Q: The target is an antibiotic biosynthesis monooxygenase from Actinomycetes.

Target sequence: MFTFINRFTVSGDPVEFEQVLARLHGFMKAQPGYGSHQLYRSKKDPQIYVEIAHWDDPDAHRTAVSSPGFAERIGELRQLTTADPAPFAAVELAEVPA

Starting nanobody: QVQLQESGGGLVQAGGSLRLSCAASGTISGFYRLGWYRQAPGKEREFVAAIIIGYYTNYADSVKGRFTISRDNAKNTVYLQMNSLKPEDTAVYYCAVDLGLGIPSGEPRYWGQGTQVTVSS

In silico complex, binder last:
């Protein structure tokens, strides 16, 4: 499993940002190796969003974001926000007996 | 309305190195694709290297292991480090960017003027 996390700093209209991102996610859901995504909005700073996405493997994600279909859709999003995308590994914390 | 200006080209002996720079008038961290392309005399322009979504780096097979693309967001500059140069690397090198603005992507939308790289044997 490959985890990709993207922190958005929205500069445009948040409503428009969410609509544009939903369309991009619609494209991504159809791509080979897509798993899931979740979107969170900061309560402290409502311009900040965090997206957590899961893919089968890193090559599936690379292929999806390199595709013409992604290229067609990402520019509209980039006009509304900056982004800080990166892969992450899951960390399992040890259980501590009560 | 992105303006791009390449620099760092020149004449170099085979086996040598050059570093190309591309200064951009926009904030490069927001670009979908930042890349380098080249065109040799009598040939079509070909892909060399790109940074996709600010994270993935892709290279043409002919340059893998010899060329490295990088960026400095604070300076709005994209670089191409070219090592172990060969005469077949002789070309005009172009910096190009793609904003991803709903256009079917086959080629980047904004191009620099180009810088000549000549590798002598």
């Amino acid at each position: 499993m490959f985890t990709f996390i993207n922190r958005f700093t929205v500069s445009g209209d948040p409503v428009e940002f969410e609509q544009v991102l939903a369309r991009l996610h619609g494209f991504m859901k159809a791509q080979p190796g897509y798993g899931s995504h979740q979107l969170y909005r900061s309560k402290k700073d409502p311009q900040i969003y965090v997206e957590i996405a899961h893919w089968d493997d890193p090559d599936a994600h690379r292929t999806a974001v390199s595709s013409p279909g992604f290229a067609e859709r990402i520019g509209e999003l980039r006009q509304l926000t900056t982004a800080d995308p990166a892969p992450f590994a899951a960390v399992e914390l040890a259980e501590v007996p009560a | 309305q992105v303006q791009l200006q390449e620099s760092g080209g020149g004449l170099v002996q085979a086996g040598g190195s050059l570093r190309l720079s591309c200064a951009a008038s926009g904030t490069i961290s927001g670009f979908y694709r930042l890349g380098w392309y080249r065109q040799a005399p009598g040939k079509e322009r070909e892909f060399v290297a790109a940074i996709i979504i600010g994270y993935y780096t892709n290279y043409a097979d002919s340059v893998k292991g010899r060329f490295t693309i990088s960026r400095d967001n604070a300076k709005n500059t994209v670089y191409l480090q070219m090592n172990s140069l060969k005469p077949e690397d002789t070309a005009v090198y172009y910096c190009a960017v793609d904003l991803g603005l709903g256009i079917p992507s086959g080629e980047p939308r904004y191009w620099g003027q180009g810088t000549q790289v000549t590798v002598s044997s």

A: All structures and binding effects discussed here are computational predictions, not measurements.

Q: With residues numbered sequentially along each chain, what do the binder swaps I53F and Y56Q do?

A: Together they are expected to reduce affinity sharply. In CDR2, I53 rests against the target's F4, V65 and F70, while Y56 lies along its helical H61, R62 and V65, hydrogen-bonding to H61. The new design has no reliable pose. Crowding at 53 or losing the ring at 56 could be responsible, and the starting nanobody remains the template.

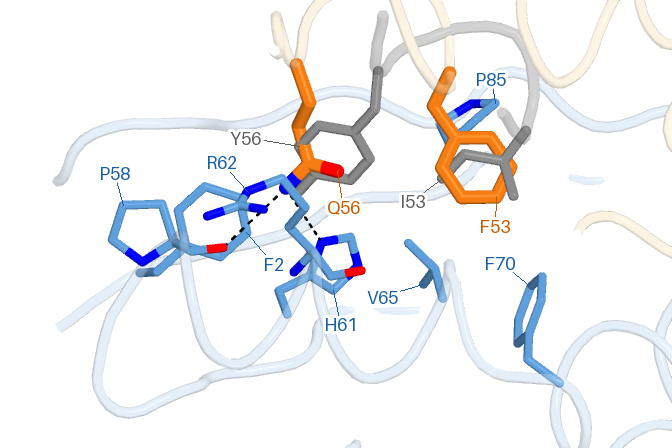
I53F and Y56Q near target H61, R62, V65 and F70, with old side chains gray, new ones orange and target residues blue. In every panel, a dashed line is a polar contact in that particular model; the text follows the consensus of the predictions, so the two can differ.

Q: What about G30S in CDR1?

A: Predicted affinity is about the same, so the swap is not kept. Glycine only grazes target R78, whereas the backbones of S30 and neighboring F31 both hydrogen-bond to it, with no evident benefit.

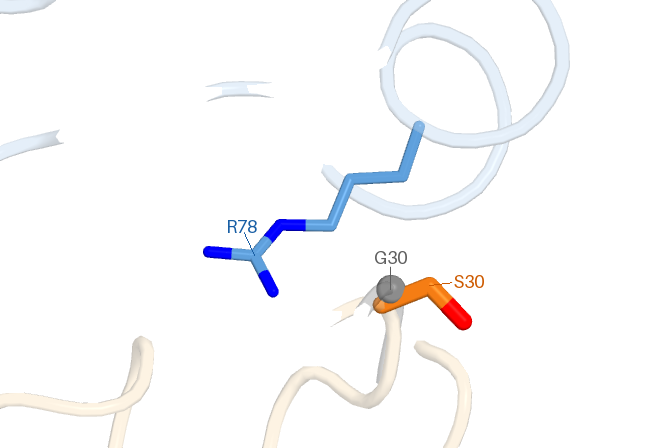
G30S beside target R78.

Q: How does T57W fare?

A: It brings a large predicted loss. T57 in CDR2 bonds to target R62 through its backbone, and with tryptophan the binder cannot be placed with confidence. The bulky ring may be hard to accommodate there.

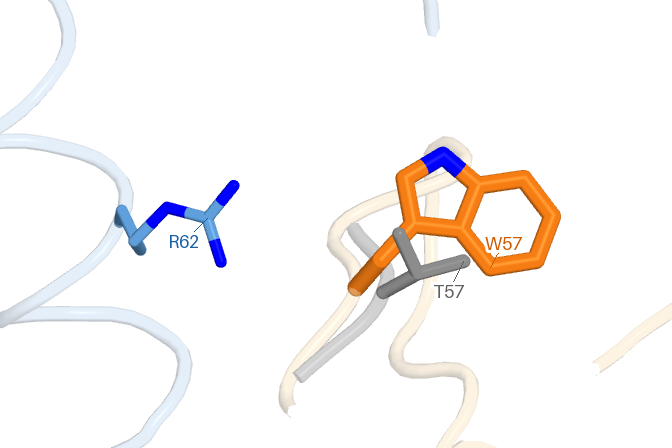
T57W overlaid on the template's pose, beside target R62.

Q: And Y55E?

A: This design is predicted to bind more weakly. Both tyrosine and glutamate touch P87 on a target strand, but a charged group is probably a poor partner for proline's nonpolar ring.

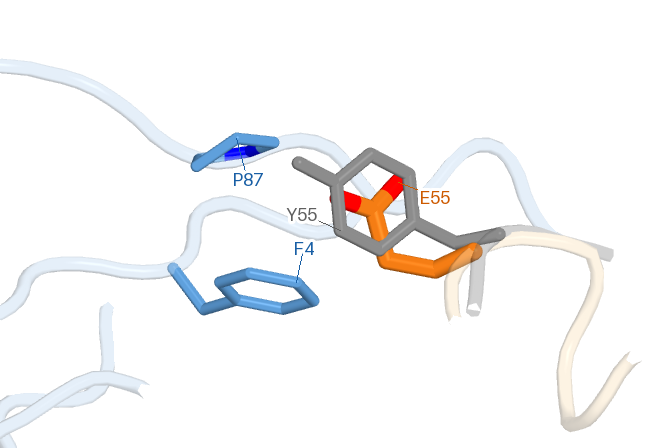
Y55E near target F4 and P87.

Q: What does Y55I do?

A: It is expected to enhance affinity, and this design becomes the template. Where tyrosine meets only target P87, isoleucine also reaches F4 and P85. A compact, branched hydrocarbon seems to fit this hydrophobic strand surface better.

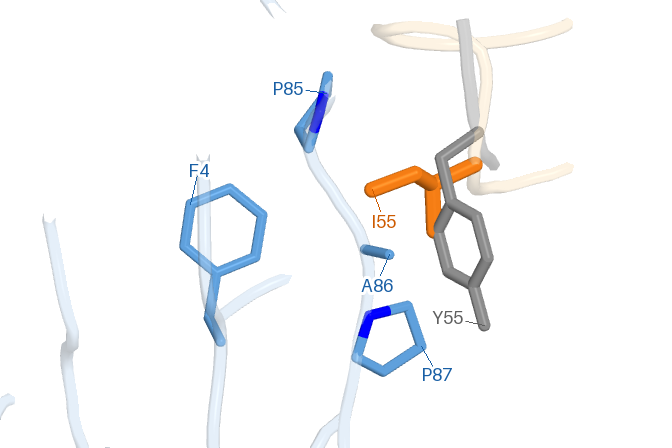
Y55I with target F4, P85, A86 and P87.

Q: What happens with F31E?

A: The swap is predicted to weaken binding greatly, leaving no dependable pose. F31 in CDR1 hardly touches target R78, so its contacts do not explain this. The ring may help shape the loop.

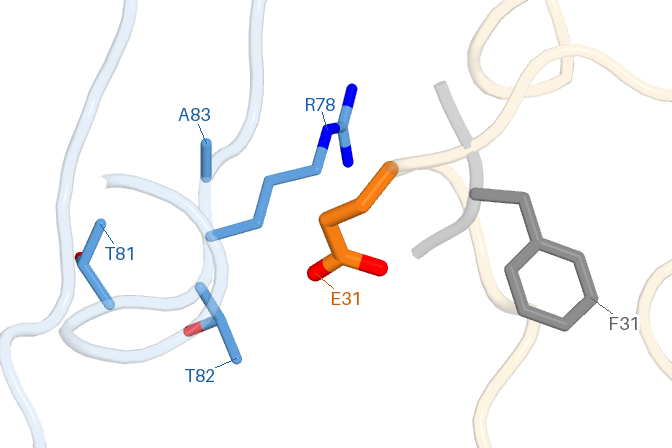
F31E overlaid on the template's pose, near target R78, T82 and A83.

Q: How about Y32R, I53L, I55L and Y56F together?

A: The result is expected to be a far weaker binder. In the template, Y32 bonds to the backbone of target V65 and nestles against F70, A71 and I74. Binder I53 and I55 cover nonpolar patches, and Y56 bonds to target H61. No trustworthy pose remains after the swaps, and this design alone cannot apportion the blame.

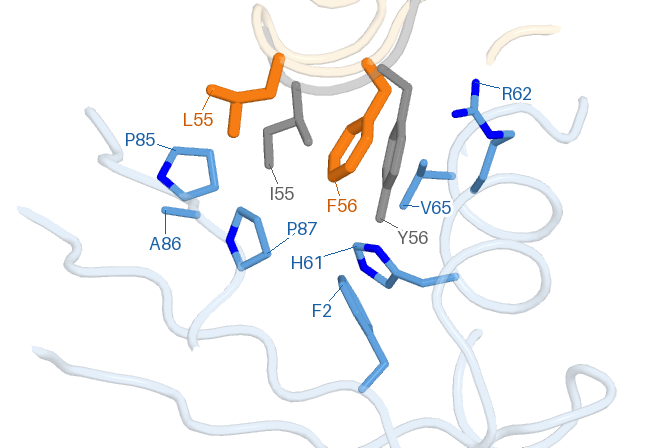
Y56F and I55L overlaid on the template's pose, near target H61, R62, V65, P85 and P87.

Q: What comes of L101G in CDR3?

A: Predicted binding is essentially unchanged, and the template stays. Leucine's contacts with target G75 and Q79 give way to a hydrogen bond between the backbones of G101 and target A71. The two effects may offset each other.

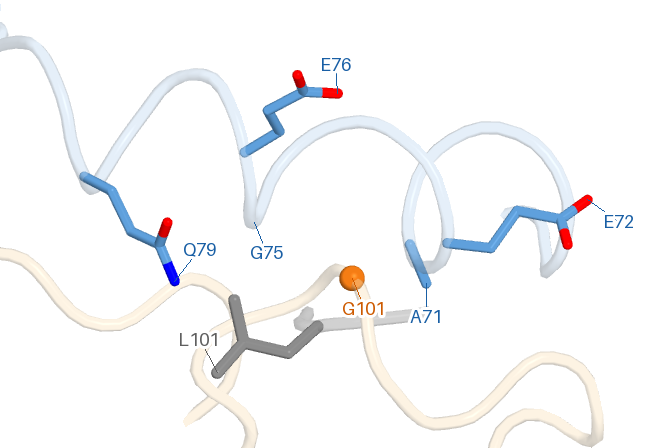
L101G near target A71, G75 and Q79.

Q: And Y32D?

A: It is expected to reduce affinity. Aspartate gives up tyrosine's contacts with target V65, F70, A71 and I74 for a salt bridge to R78. The surroundings shift too: binder T27 gains a backbone bond to target R78, binder F31 meets target F8 and I74, and binder N58 loses a bond to target S66. The charge pair apparently cannot replace a well-seated ring.

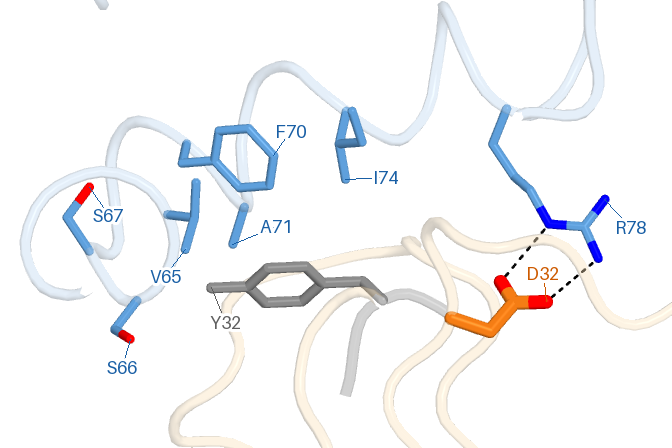
Y32D with target V65, F70, A71, I74 and R78.

Q: What do G30Q, L101G, I103P and P108Y do in combination?

A: They give a predicted gain, and all four enter the template. G30 has only a backbone bond to target R78, while Q30 reaches a target strand, leaning on T82 and bonding to the backbone of A83. G101 again trades leucine's packing for the bond to target A71, and binder N58 loses its bond to target S66. CDR3 positions 103 and 108 make no lasting contact before or after. Since L101G alone is neutral, Q30 is a plausible contributor, though its effect is not isolated here.

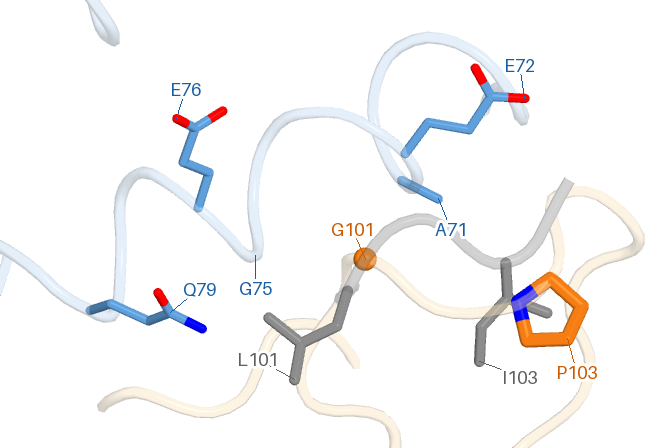
L101G and I103P near target A71, E72, G75 and Q79.

Q: How do P104S and G106R fare?

A: Expected affinity hardly moves, and neither is kept. Neither CDR3 position engages the target consistently, with the old residues or the new, which may explain the tolerance.

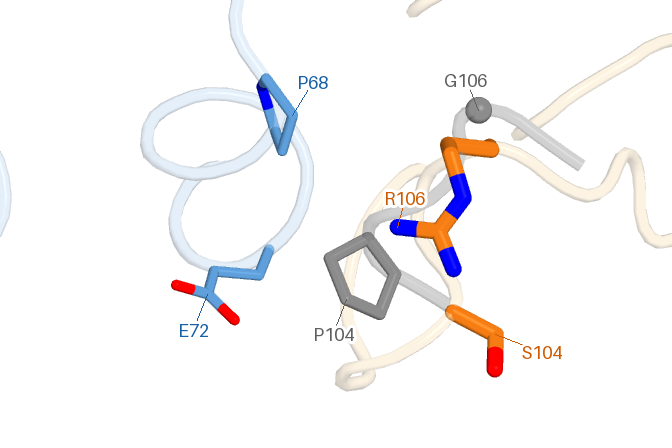
P104S and G106R near target P68 and E72.

Q: What about I55L with N58Q?

A: This design is predicted to bind about as tightly as the template, which stays. Leucine covers the same target residues as isoleucine, F4 and P85 through P87, as might be expected of a similar hydrocarbon. At 58, a hydrogen bond to target R62 fades to a glancing contact, suggesting that bond is dispensable.

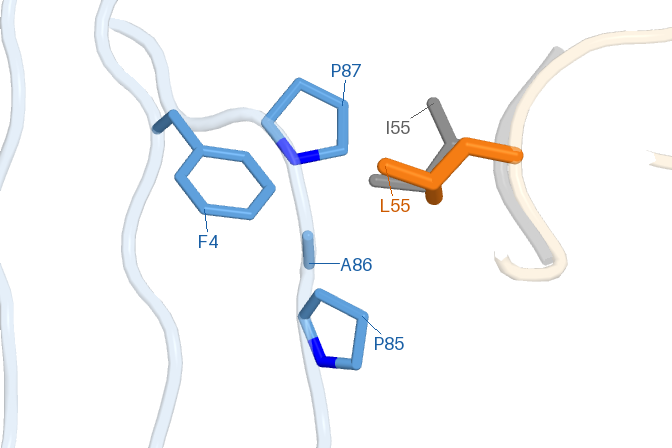
I55L with target F4, P85, A86 and P87.

Q: What does T57E do?

A: There is no clear predicted change, so T57 stays. Glutamate keeps the backbone bond to target R62 but forms no salt bridge, despite their opposite charges.

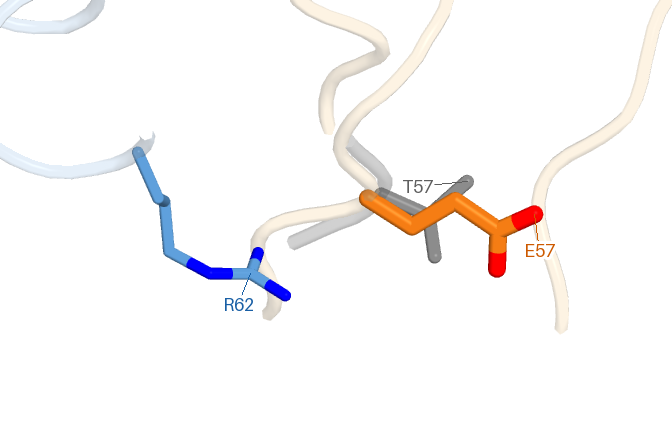
T57E beside target R62.

Q: And Y32R by itself?

A: It is predicted to weaken binding severely. Tyrosine's seat against target F70, A71 and I74 is largely nonpolar, and with arginine no convincing pose emerges. As with aspartate, charge seems unwelcome there. This swap could suffice to explain the loss in the earlier combination containing it.

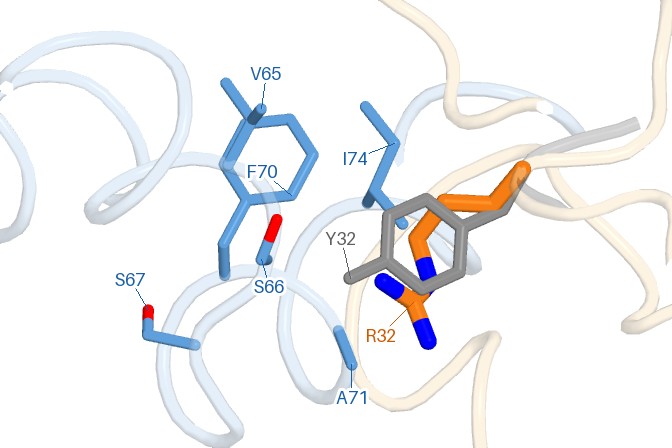
Y32R overlaid on the template's pose, near target V65, F70, A71 and I74.

Q: How does Y32F compare with the template?

A: It is expected to be a weaker binder. The ring still meets target F70, A71 and I74, and binder I53 gains contact with target F4, but the hydrogen bond to the backbone of target V65 disappears. Phenylalanine lacks only the hydroxyl, so that bond probably matters.

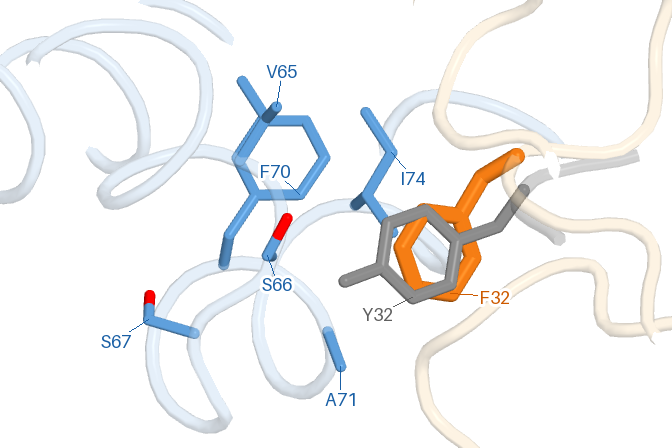
Y32F with target V65, F70, A71 and I74.

Q: What happens with Q30N?

A: A predicted loss follows. Asparagine bonds with target R78 but lacks glutamine's contacts with T82 and A83. Being one carbon shorter, it probably cannot deliver the same amide to the strand's backbone.

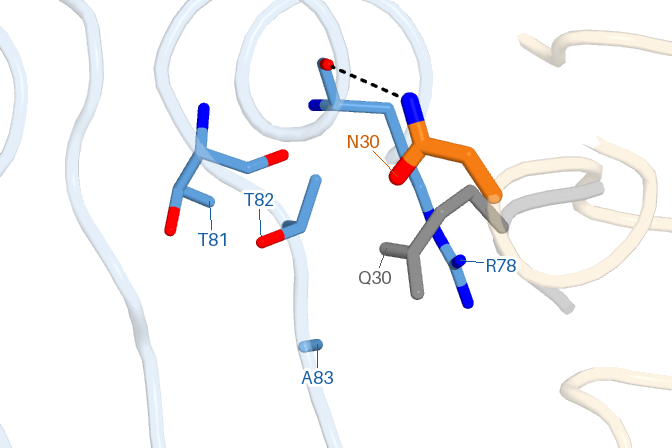
Q30N near target R78, T82 and A83.

Q: What about L34I with T57E?

A: The pair is predicted to strengthen binding, and both join the template. Position 34 in CDR1 has no persistent target contact either way, and 57 keeps its backbone bond to target R62. Binder N58 regains its bond to target S66. Because T57E alone is neutral, the gain points to L34I, alone or in concert with E57, perhaps through a change in the packing beneath the loops.

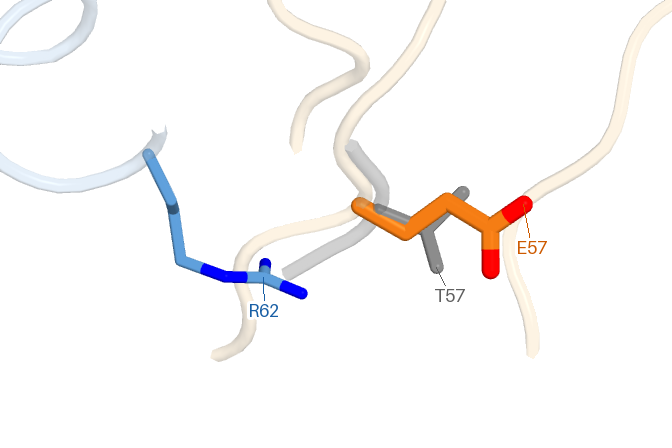
T57E next to target R62.

Q: And G54A?

A: Predicted affinity stays level, and glycine is retained. Neither residue makes a steady contact with the target, and CDR2 seems to have room for the methyl group.

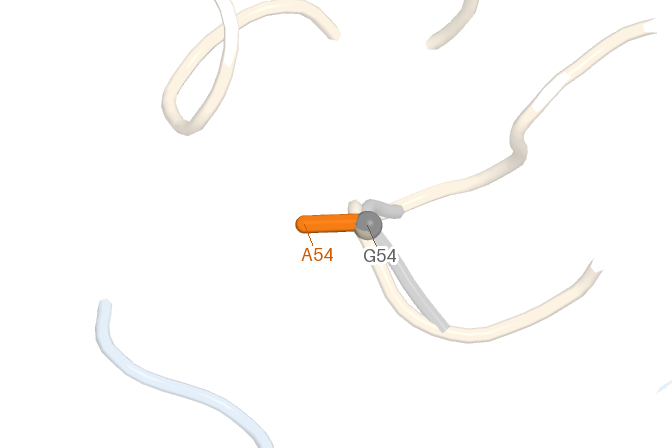
G54A, with no target residue close enough to draw.

Q: What do Q30N, I53L, I55V and E57T do together?

A: This design is predicted to bind much more weakly. N30 contacts target R78 and T82 but misses the bond to A83, and the smaller V55 keeps target P85 and P87 while losing F4 and A86. L53 and T57 preserve their predecessors' contacts, but binder I52 parts from target V65, and binder N58 from target S66. Q30N is unfavorable alone, and several losses probably add up here.

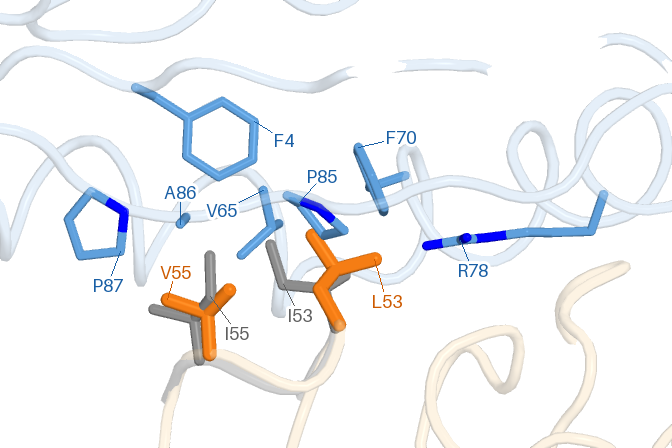
I53L and I55V near target F4, V65, F70, P85 and P87.

Q: Which design is best overall?

A: The template carrying G30Q, L34I, Y55I, T57E, L101G, I103P and P108Y is expected to be a far stronger binder than the start, and its interface is modelled with confidence.

Its sequence is: QVQLQESGGGLVQAGGSLRLSCAASGTISQFYRIGWYRQAPGKEREFVAAIIIGIYENYADSVKGRFTISRDNAKNTVYLQMNSLKPEDTAVYYCAVDLGGGPPSGEYRYWGQGTQVTVSS

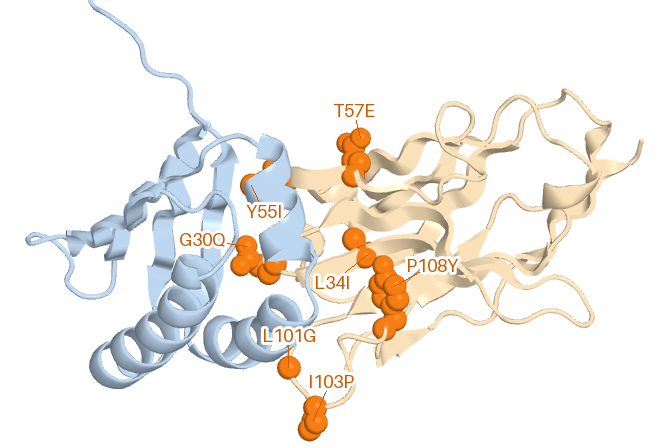
The whole final complex, with the target pale blue, the binder pale orange and side chains that differ from the start as orange spheres.

Q: What does this target want from a binder?

A: The predictions favor nonpolar packing on the target's helices and strands, supported by hydrogen bonds to its backbone. In CDR1, that means tyrosine at 32, with its ring against target F70, A71 and I74 and its hydroxyl bonded to V65, and glutamine at 30, long enough to reach target A83. In CDR2, isoleucine at 55, or apparently leucine, suits the patch formed by target F4 and P85 through P87.

Binder I52 and I53 add hydrophobic contact around target V65, and Y56 offers a ring and a hydrogen bond to target H61, though none of the three is varied alone. Binder positions 57 and 101 bond through their backbones and allow some choice of side chain, while isoleucine at 34 may help indirectly.

The predictions disfavor charge or a missing hydroxyl at 32, the shorter amide at 30, glutamate at 31 or 55, tryptophan at 57, and I53F paired with Y56Q.